The target is an acyl-CoA-binding (ACB) domain-containing protein from Flavobacteriaceae, and the sequence shown may be one domain of it. Domains of this family typically bind fatty acyl-CoA esters. The binder is a nanobody, a single antibody domain that reaches its target mainly through three loops, CDR1, CDR2 and CDR3. Every structure and every shift in binding described here comes from a computational model judging predicted interfaces, not from an experiment, so whether any of these designs really binds is unknown.

Target sequence: MTDLDKRFNKAFEIASAMTDVLPPDIMLRFYAFYTIGKSETNIHIPSGESPVRNGFKLNALFQYNHLSTDEAKEKYIEIVEKYTNQKID

Starting binder sequence: QVQLQESGGGLVQAGGSLRLSCAVSGITVRSALVYWYRQAPGKQRELVAIIDTYDRTEYADSAKGRFTISRDNTKNTVYLQMDNLKPEDTAVYYCNAIGPSGEYWGQGTQVTVSS

Predicted structure:
Amino acid sequence: MTDLDKRFNKAFEIASAMTDVLPPDIMLRFYAFYTIGKSETNIHIPSGESPVRNGFKLNALFQYNHLSTDEAKEKYIEIVEKYTNQKID
Amino acid sequence: QVQLQESGGGLVQAGGSLRLSCAVSGITVRSALVYWYRQAPGKQRELVAIIDTYDRTEYADSAKGRFTISRDNTKNTVYLQMDNLKPEDTAVYYCNAIGPSGEYWGQGTQVTVSS
């Protein structure tokens, strides 16, 4: 397990305990960075056609689909640090 | 860890009502985007309703005026009130949450509407 992976897992634990009300667009960044960074085989693209979009999930994933897995892990760590005021070593 | 558990499904006659519950543990529902989906046999899963972190709601056309999504932050639970049910509403209903730690799905609850 790399140092980046340990920090990413710690960020996940911290984020799981968050009680803050985040703006929806910020929440979708957490989702996209985590989903891309967690990608062990395939990125999950929400399925189904609906007049109500999949809650903008697909748009968020497409906005960040250029990131490598490691870049997404780093961005996830950063956004968790920013919104929890913690440093993840 | 994070768990979403749906309940409140069952057999109901057309025109009846059901209230589905999605009890959430491991994350705070106030900080999540929460969705209800449904899937009927042989069909693709479809989005039914959304409630965002600001309590704004949106509905599929098939649900507007009949279904209401709501959130109780003190019980960490999201609801889907389904009124004037039709046989076409027969499906497994799933809740889905997106929080700061990712995406989570419940196991689903069966809703069967007889004519």

Residues are numbered sequentially along each chain. The modelled site on the target combines helical residues, among them Phe12, Ala15, Met27, Phe30, Tyr31 and Lys57, with a loop running from Met18 to Pro23 and a short turn at Gly55 and Phe56. Much of it is nonpolar, but Lys57 adds a positive charge and the loop offers backbone groups for hydrogen bonds. In the starting model, CDR1 and CDR2 of the binder lie mostly along the loop and the start of the next helix, while CDR3 reaches the helices. Each round makes one change to the running best, which at first is the starting design.

## Round 1: Ala32Ser

Ala32 sits in the binder's CDR1. Characterise the binding outcome of Ala32Ser.

Predicted binding is about unchanged, so the starting design remains the running best. Neither alanine nor serine makes a steady contact with the target here. The neighbouring binder residue Ser31 does lose its hydrogen bonds to the backbone of target Thr19 and Asp20, yet the prediction hardly moves, which suggests those bonds carry little weight.

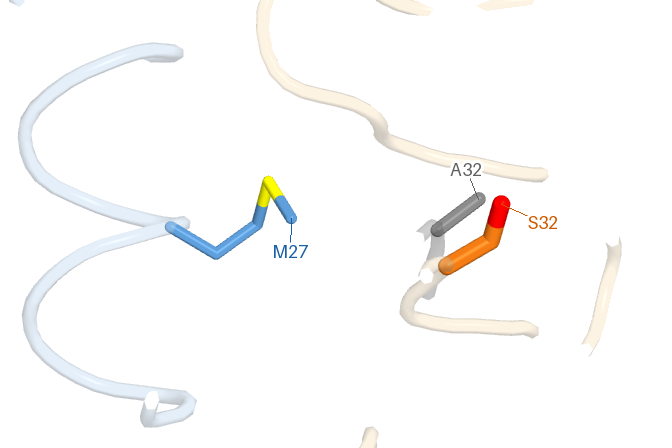
Ala32Ser in close-up, with the old side chain gray, the new one orange and target residue Met27 blue. These views use one predicted model apiece and draw its polar contacts as dashes; some don't hold up in repeat predictions, and the text doesn't count them.

## Round 2: Glu103Val

Glu103 is in the binder's CDR3. Would you expect Glu103Val to help this binder engage the target?

No, it is predicted to hinder engagement, and by a large margin; the change is dropped. Glu103 packs against target Tyr31 and forms a salt bridge with target Lys57. With valine, the model cannot settle on a reliable placement, so there are no new contacts to read. A likely reason is that valine has no charge to pair with the lysine.

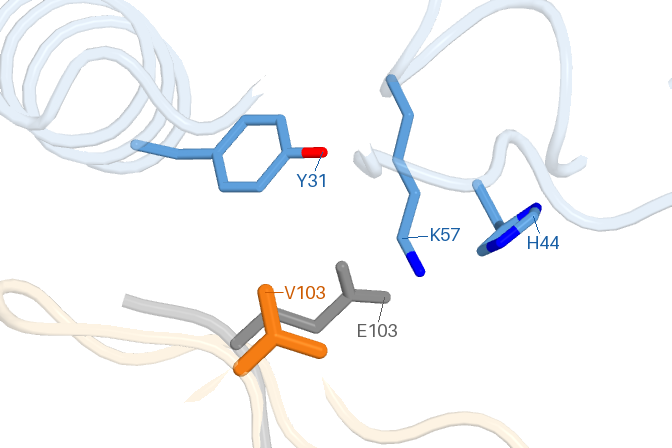
Glu103Val, shown with target residues Tyr31, His44 and Lys57.

## Round 3: Pro100Tyr

Pro100 is also in CDR3. Is Pro100Tyr a neutral change as far as binding goes?

No, it is predicted to be beneficial, and the new design becomes the running best. Pro100 already packs on target Ala15, Met18, Met27 and Phe30, and its backbone hydrogen-bonds to Tyr76. Tyrosine keeps all of that, adds packing on Asp20 and Leu22, and hydrogen-bonds through its side chain to the backbone of both. Ser31 gives up its hydrogen bonds to Thr19 and Asp20 and packs on Thr19 instead. The gain probably reflects a larger, aromatic side chain that can also hydrogen-bond.

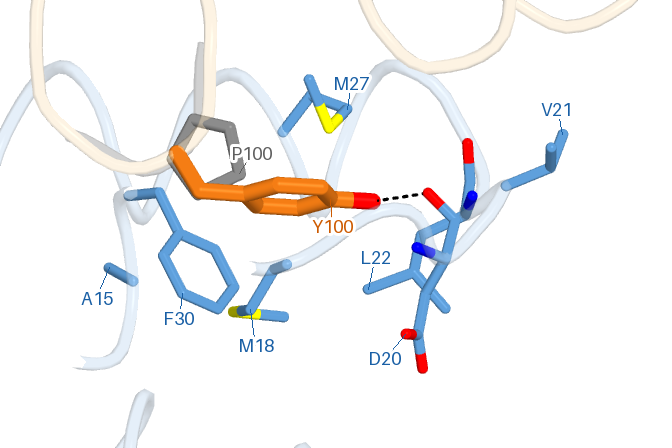
Pro100Tyr beside target residues Ala15, Met18, Asp20, Val21, Leu22, Met27 and Phe30.

## Round 4: Tyr100Leu

The new tyrosine is now tested in turn. Characterise the binding outcome of Tyr100Leu.

Predicted binding is badly impaired, and tyrosine stays. Leucine still packs on target Met18, Leu22, Met27 and Phe30 and keeps the backbone hydrogen bond to Tyr76, but it loses Ala15, Asp20 and both side-chain hydrogen bonds. Ser31 regains its hydrogen bonds to Thr19 and Asp20, without rescuing the design. Being nonpolar seems not to be enough here: leucine is smaller than tyrosine and cannot hydrogen-bond through its side chain.

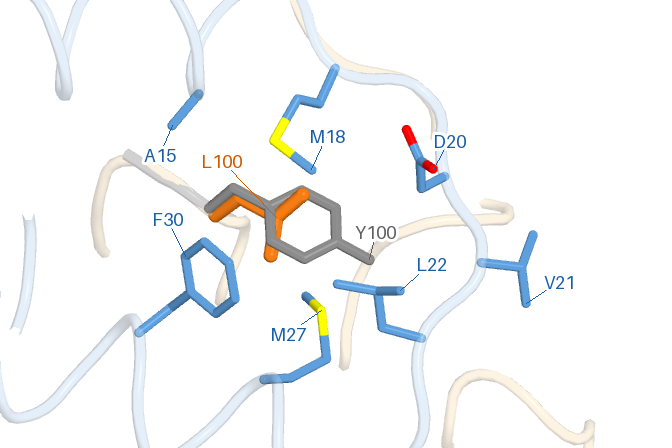
Tyr100Leu, with target residues Ala15, Met18, Asp20, Val21, Leu22, Met27 and Phe30 drawn.

## Round 5: Tyr35Leu

Tyr35 belongs to CDR1. Would you expect Tyr35Leu to help this binder engage the target?

No, engagement seems about unaffected in the prediction, and the running best is kept. Tyr35 packs on target Lys57, whereas leucine makes no steady contact. Elsewhere, binder Glu58 comes to pack on target Phe56, and Glu103 gains a hydrogen bond to Tyr31. These new contacts may offset the lost one.

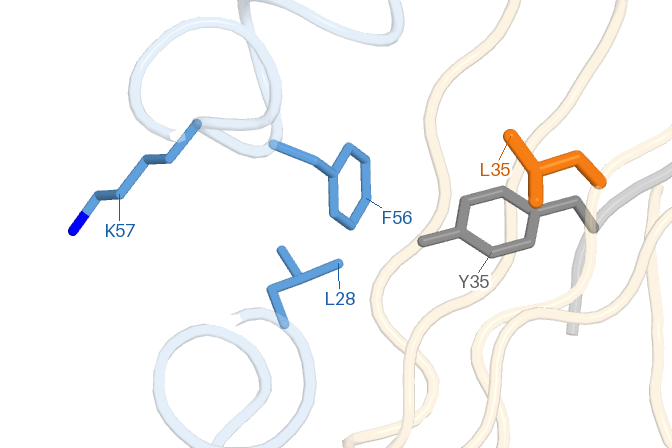
Tyr35Leu, seen with target residues Leu28, Phe56 and Lys57.

## Round 6: Glu103His

This round returns to the CDR3 glutamate. Is Glu103His a neutral change as far as binding goes?

No, it is predicted to be detrimental, so glutamate remains. Histidine still packs on target Tyr31 but loses the salt bridge with Lys57, and Ser31 no longer packs on Thr19. Histidine carries no negative charge, which probably explains much of the loss, in line with the valine result at this position.

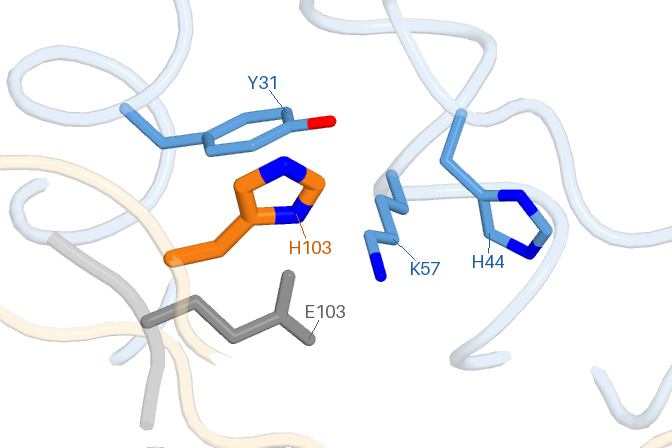
Glu103His, alongside target residues Tyr31, His44 and Lys57.

## Round 7: Asp52Leu

Asp52 is in the binder's CDR2. Characterise the binding outcome of Asp52Leu.

Predicted binding is improved, and the change joins Pro100Tyr in the running best. Both aspartate and leucine pack on target Pro24, but a nonpolar side chain is likely the better partner for proline. Nearby, Ile50 now packs on target Gly55, Thr53 packs on Val21, and Tyr54 hydrogen-bonds to the backbone of Val21 while giving up its packing on Pro24.

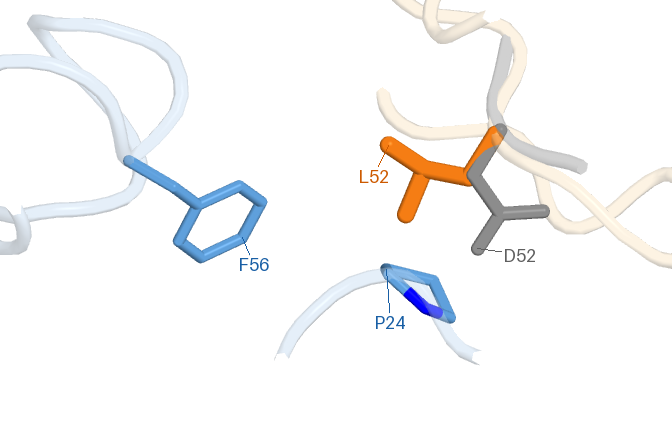
Asp52Leu, with target residues Pro24 and Phe56.

## Round 8: Ile98Leu

Ile98 lies in CDR3. Would you expect Ile98Leu to help this binder engage the target?

No, predicted engagement is about the same, and isoleucine stays. Either residue packs on target Tyr31 and Lys57. The two side chains are equally nonpolar and the same size, so an even result is unsurprising.

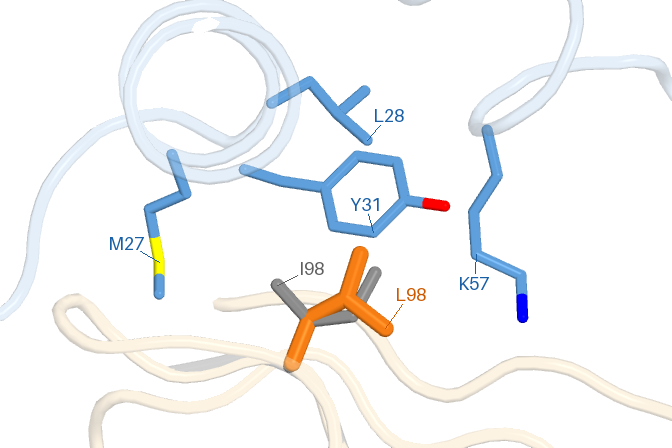
Ile98Leu, near target residues Met27, Leu28, Tyr31 and Lys57.

## Round 9: Tyr100Leu

The same change as in round 4 is now made with Leu52 in place. Is Tyr100Leu a neutral change as far as binding goes?

No, it is again predicted to be detrimental, though less severely than before, and tyrosine is retained. Leucine loses packing on target Ala15 and Asp20 and the side-chain hydrogen bond to the backbone of Asp20. Ser31 picks up a hydrogen bond to that backbone but stops packing on Val21. The contacts do not show why the penalty is smaller this time.

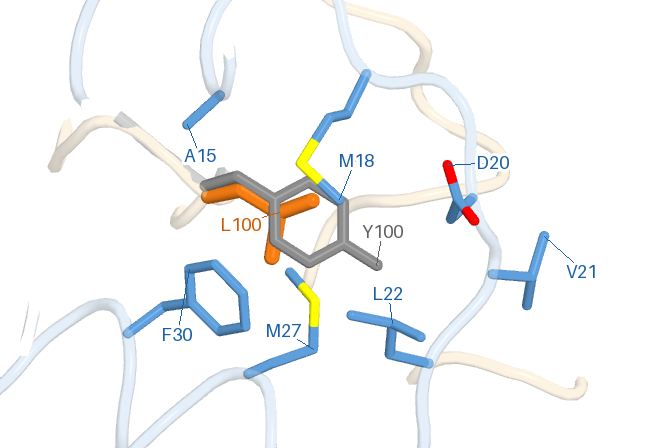
Tyr100Leu in the Leu52 background, with target residues Ala15, Met18, Asp20, Val21, Leu22, Met27 and Phe30.

## Round 10: Tyr54Phe

Tyr54 is in CDR2. Characterise the binding outcome of Tyr54Phe.

Binding is predicted to be about unchanged, and the running best stands. Phenylalanine keeps the packing on target Val21, Leu22 and Pro23 but, lacking a hydroxyl, loses the hydrogen bond to the backbone of Val21. The aromatic ring therefore seems to matter more here than that bond.

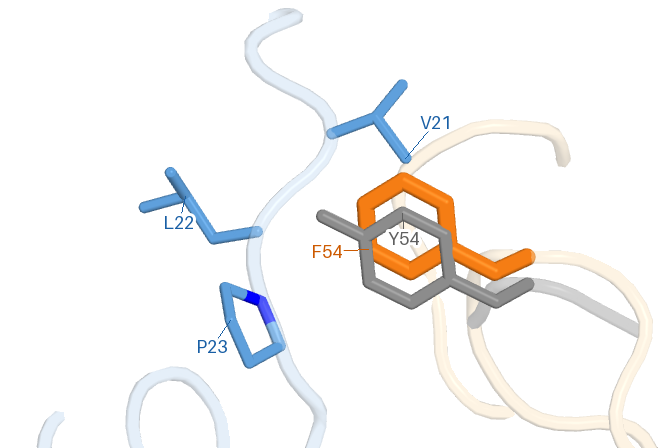
Tyr54Phe, with target residues Val21, Leu22 and Pro23.

## Round 11: Tyr100Pro

This change restores the starting residue in CDR3 while keeping Leu52. Would you expect Tyr100Pro to help this binder engage the target?

No, it is predicted to hinder engagement, and tyrosine keeps its place. Proline holds on to target Ala15, Met18, Met27 and Phe30 and to the backbone hydrogen bond with Tyr76, but loses Asp20 and Leu22. Ser31 also stops packing on Thr19 and Val21, and Tyr54 on Leu22. This mirrors round 3: the smaller residue probably cannot cover as much of the site.

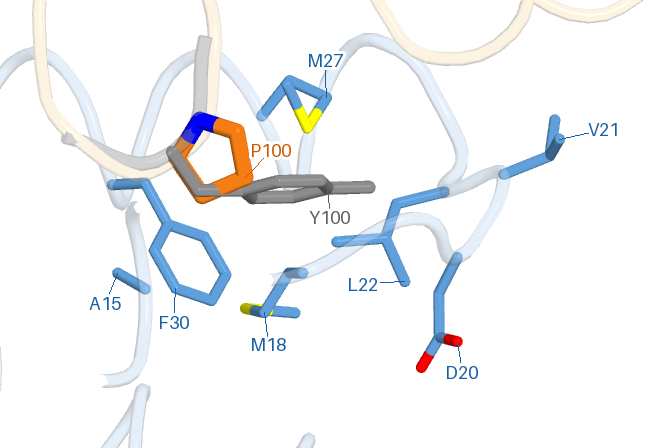
Tyr100Pro, with target residues Ala15, Met18, Asp20, Val21, Leu22, Met27 and Phe30.

## Round 12: Thr28Leu

Thr28 sits near the start of CDR1. Is Thr28Leu a neutral change as far as binding goes?

Yes, it is predicted to be about neutral, and threonine remains. Thr28 makes only slight contact with target Thr19, while leucine packs on it more firmly. Against that, Ser31 loses its packing on Thr19 and Val21 and gains a hydrogen bond to the backbone of Asp20. The gains and losses may roughly cancel.

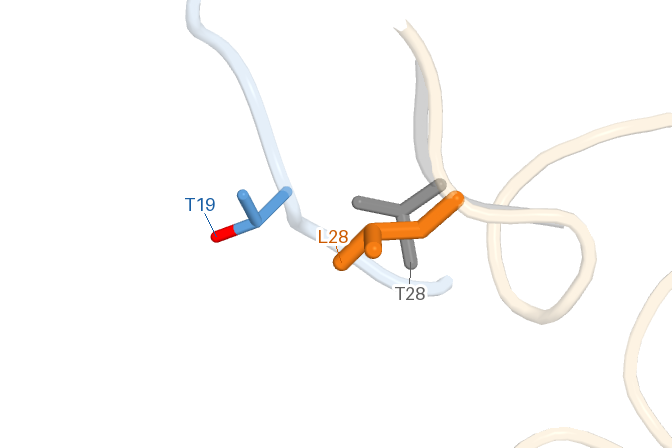
Thr28Leu, with target residue Thr19.

## Round 13: Tyr100Ser

Here the CDR3 tyrosine gives way to a small polar residue. Characterise the binding outcome of Tyr100Ser.

Predicted binding is severely impaired, and the change is not kept. Serine packs only on target Phe30, hydrogen-bonds to the backbone of Ala15 and retains the backbone hydrogen bond to Tyr76. The rest of the tyrosine's packing disappears, as does its bond to Asp20. Serine is probably too small to fill the space.

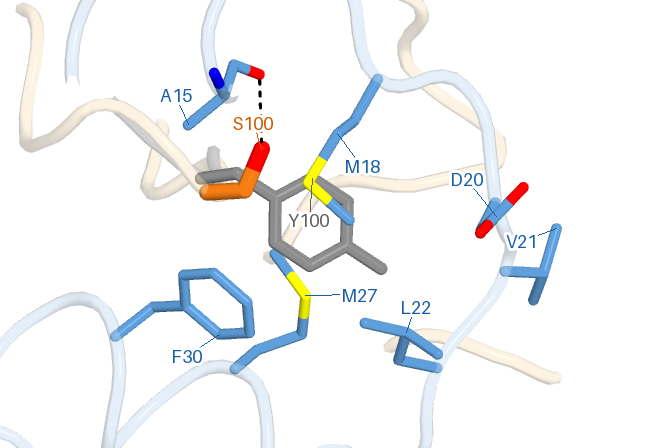
Tyr100Ser, with target residues Ala15, Met18, Asp20, Val21, Leu22, Met27 and Phe30.

## Round 14: Tyr100Arg

Arginine is long, like tyrosine, but positively charged. Would you expect Tyr100Arg to help this binder engage the target?

No, the prediction is that it hinders engagement, and tyrosine stays. Arginine hydrogen-bonds to the backbone of target Met18 and Asp20 and packs on Met18, Met27 and Phe30, but loses Ala15 and Leu22. Ser101 gains hydrogen bonds to the backbone of Phe12 and Ser16, while Ser31 loses Thr19 and Tyr35 loses its contacts with Gly55. A charged side chain is likely a poorer match for these mostly nonpolar neighbours.

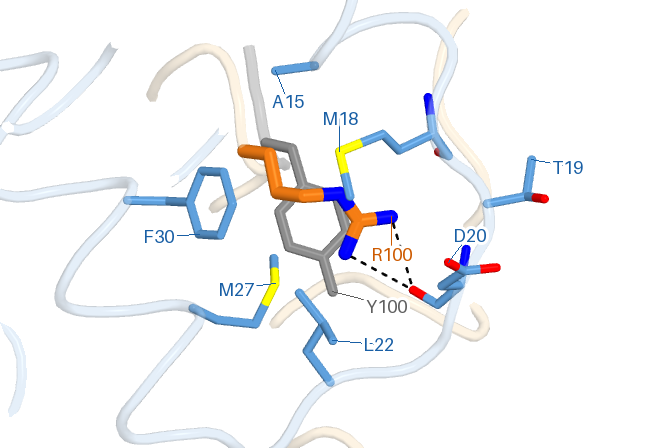
Tyr100Arg, with target residues Ala15, Met18, Thr19, Asp20, Leu22, Met27 and Phe30.

## Round 15: Ile50Val

Ile50 is in CDR2. Is Ile50Val a neutral change as far as binding goes?

Yes, by prediction it is about neutral, and isoleucine is kept. Ile50 packs on target Gly55 and Phe56, while the slightly smaller valine makes no steady contact. That the prediction holds level suggests this contact adds little.

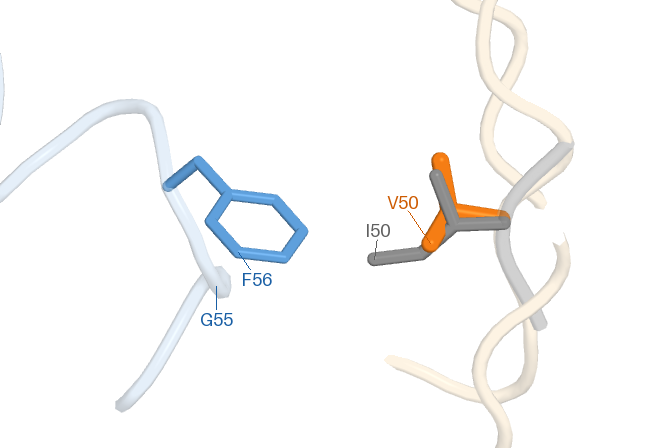
Ile50Val, with target residues Gly55 and Phe56.

## Round 16: Ser101Leu

Ser101 follows the tyrosine in CDR3. Characterise the binding outcome of Ser101Leu.

Impaired binding is predicted, so serine remains. Leucine still packs on target Phe12, Ala15 and Ser16, but the hydrogen bond to Ser16 is gone, as leucine's side chain cannot form one. Ser31 also loses its packing on Thr19, and Tyr100 its packing on Asp20. The lost polar contact is a plausible cause.

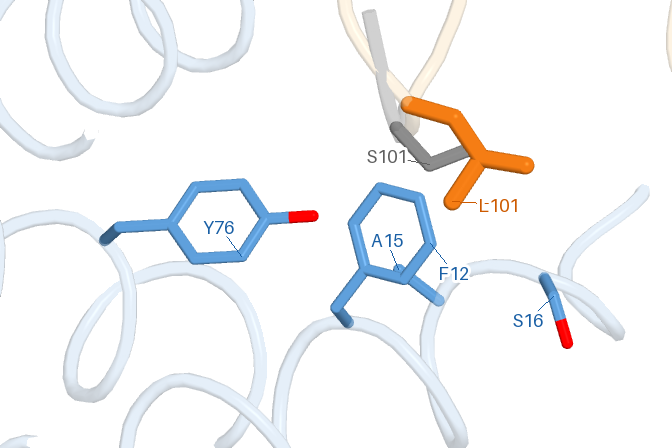
Ser101Leu, with target residues Phe12, Ala15, Ser16 and Tyr76.

## Round 17: Tyr100Gly

Glycine removes the side chain altogether. Would you expect Tyr100Gly to help this binder engage the target?

No, it is expected to hinder engagement, and the running best is unchanged. Only the backbone hydrogen bond to target Tyr76 survives; all the side-chain contacts go. That bond alone is evidently not enough in the model. Why glycine is predicted to do less harm than serine is not clear from the contacts.

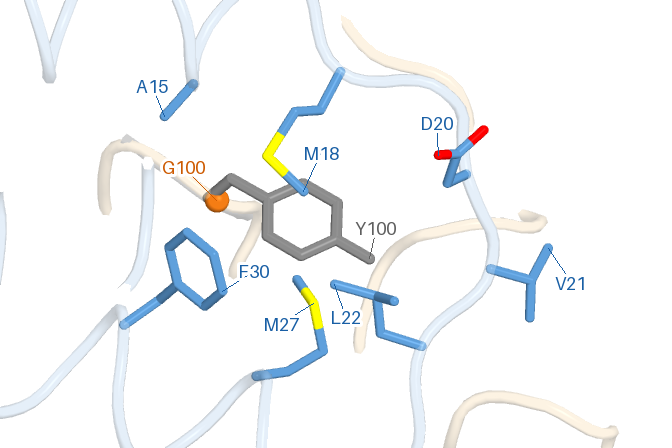
Tyr100Gly, with target residues Ala15, Met18, Asp20, Val21, Leu22, Met27 and Phe30.

## What this target wants from a binder

The overall best is the design from round 7, which carries Pro100Tyr + Asp52Leu and is predicted to bind far better than the start.

Final binder sequence: QVQLQESGGGLVQAGGSLRLSCAVSGITVRSALVYWYRQAPGKQRELVAIILTYDRTEYADSAKGRFTISRDNTKNTVYLQMDNLKPEDTAVYYCNAIGYSGEYWGQGTQVTVSS

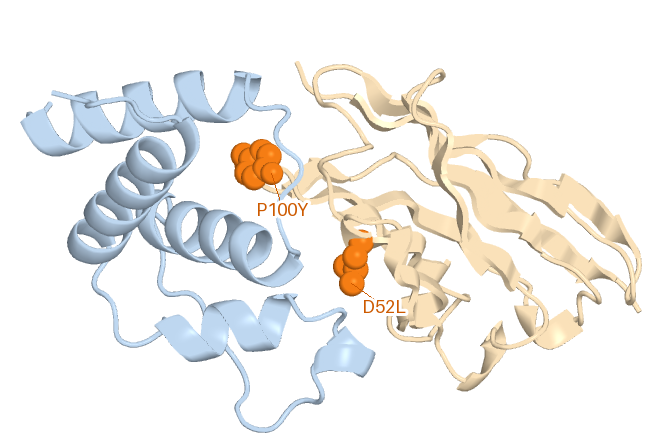
The whole final complex, with the target pale blue, the binder pale orange and the side chains that differ from the start as orange spheres.

The predictions favor a large aromatic residue at binder position 100, set among target Ala15, Met18, Asp20, Leu22, Met27 and Phe30. Tyrosine outdoes proline, leucine, serine, arginine and glycine there, so size, an aromatic ring and hydrogen bonding may all contribute; no variant separates them. Position 103 favors a negative charge facing target Lys57, since both valine and histidine are predicted to weaken binding. Position 101 favors a small polar residue that can hydrogen-bond to Ser16, though leucine is the only alternative tried.

At position 52, beside target Pro24, a nonpolar leucine is preferred to aspartate. Position 54 appears to need its aromatic ring more than its hydroxyl, though only phenylalanine was tried. Positions 28, 32, 35, 50 and 98 tolerate the single substitutions tested, which makes them less promising places to look for large gains, although other residues might behave differently. Leu33, Tyr37, Thr53 and Asn96 also touch the target in the final model, but none was varied, so their importance remains open.

What to avoid, on these predictions, is shrinking or charging position 100, removing the negative charge at 103, or trading the serine at 101 for a greasy side chain.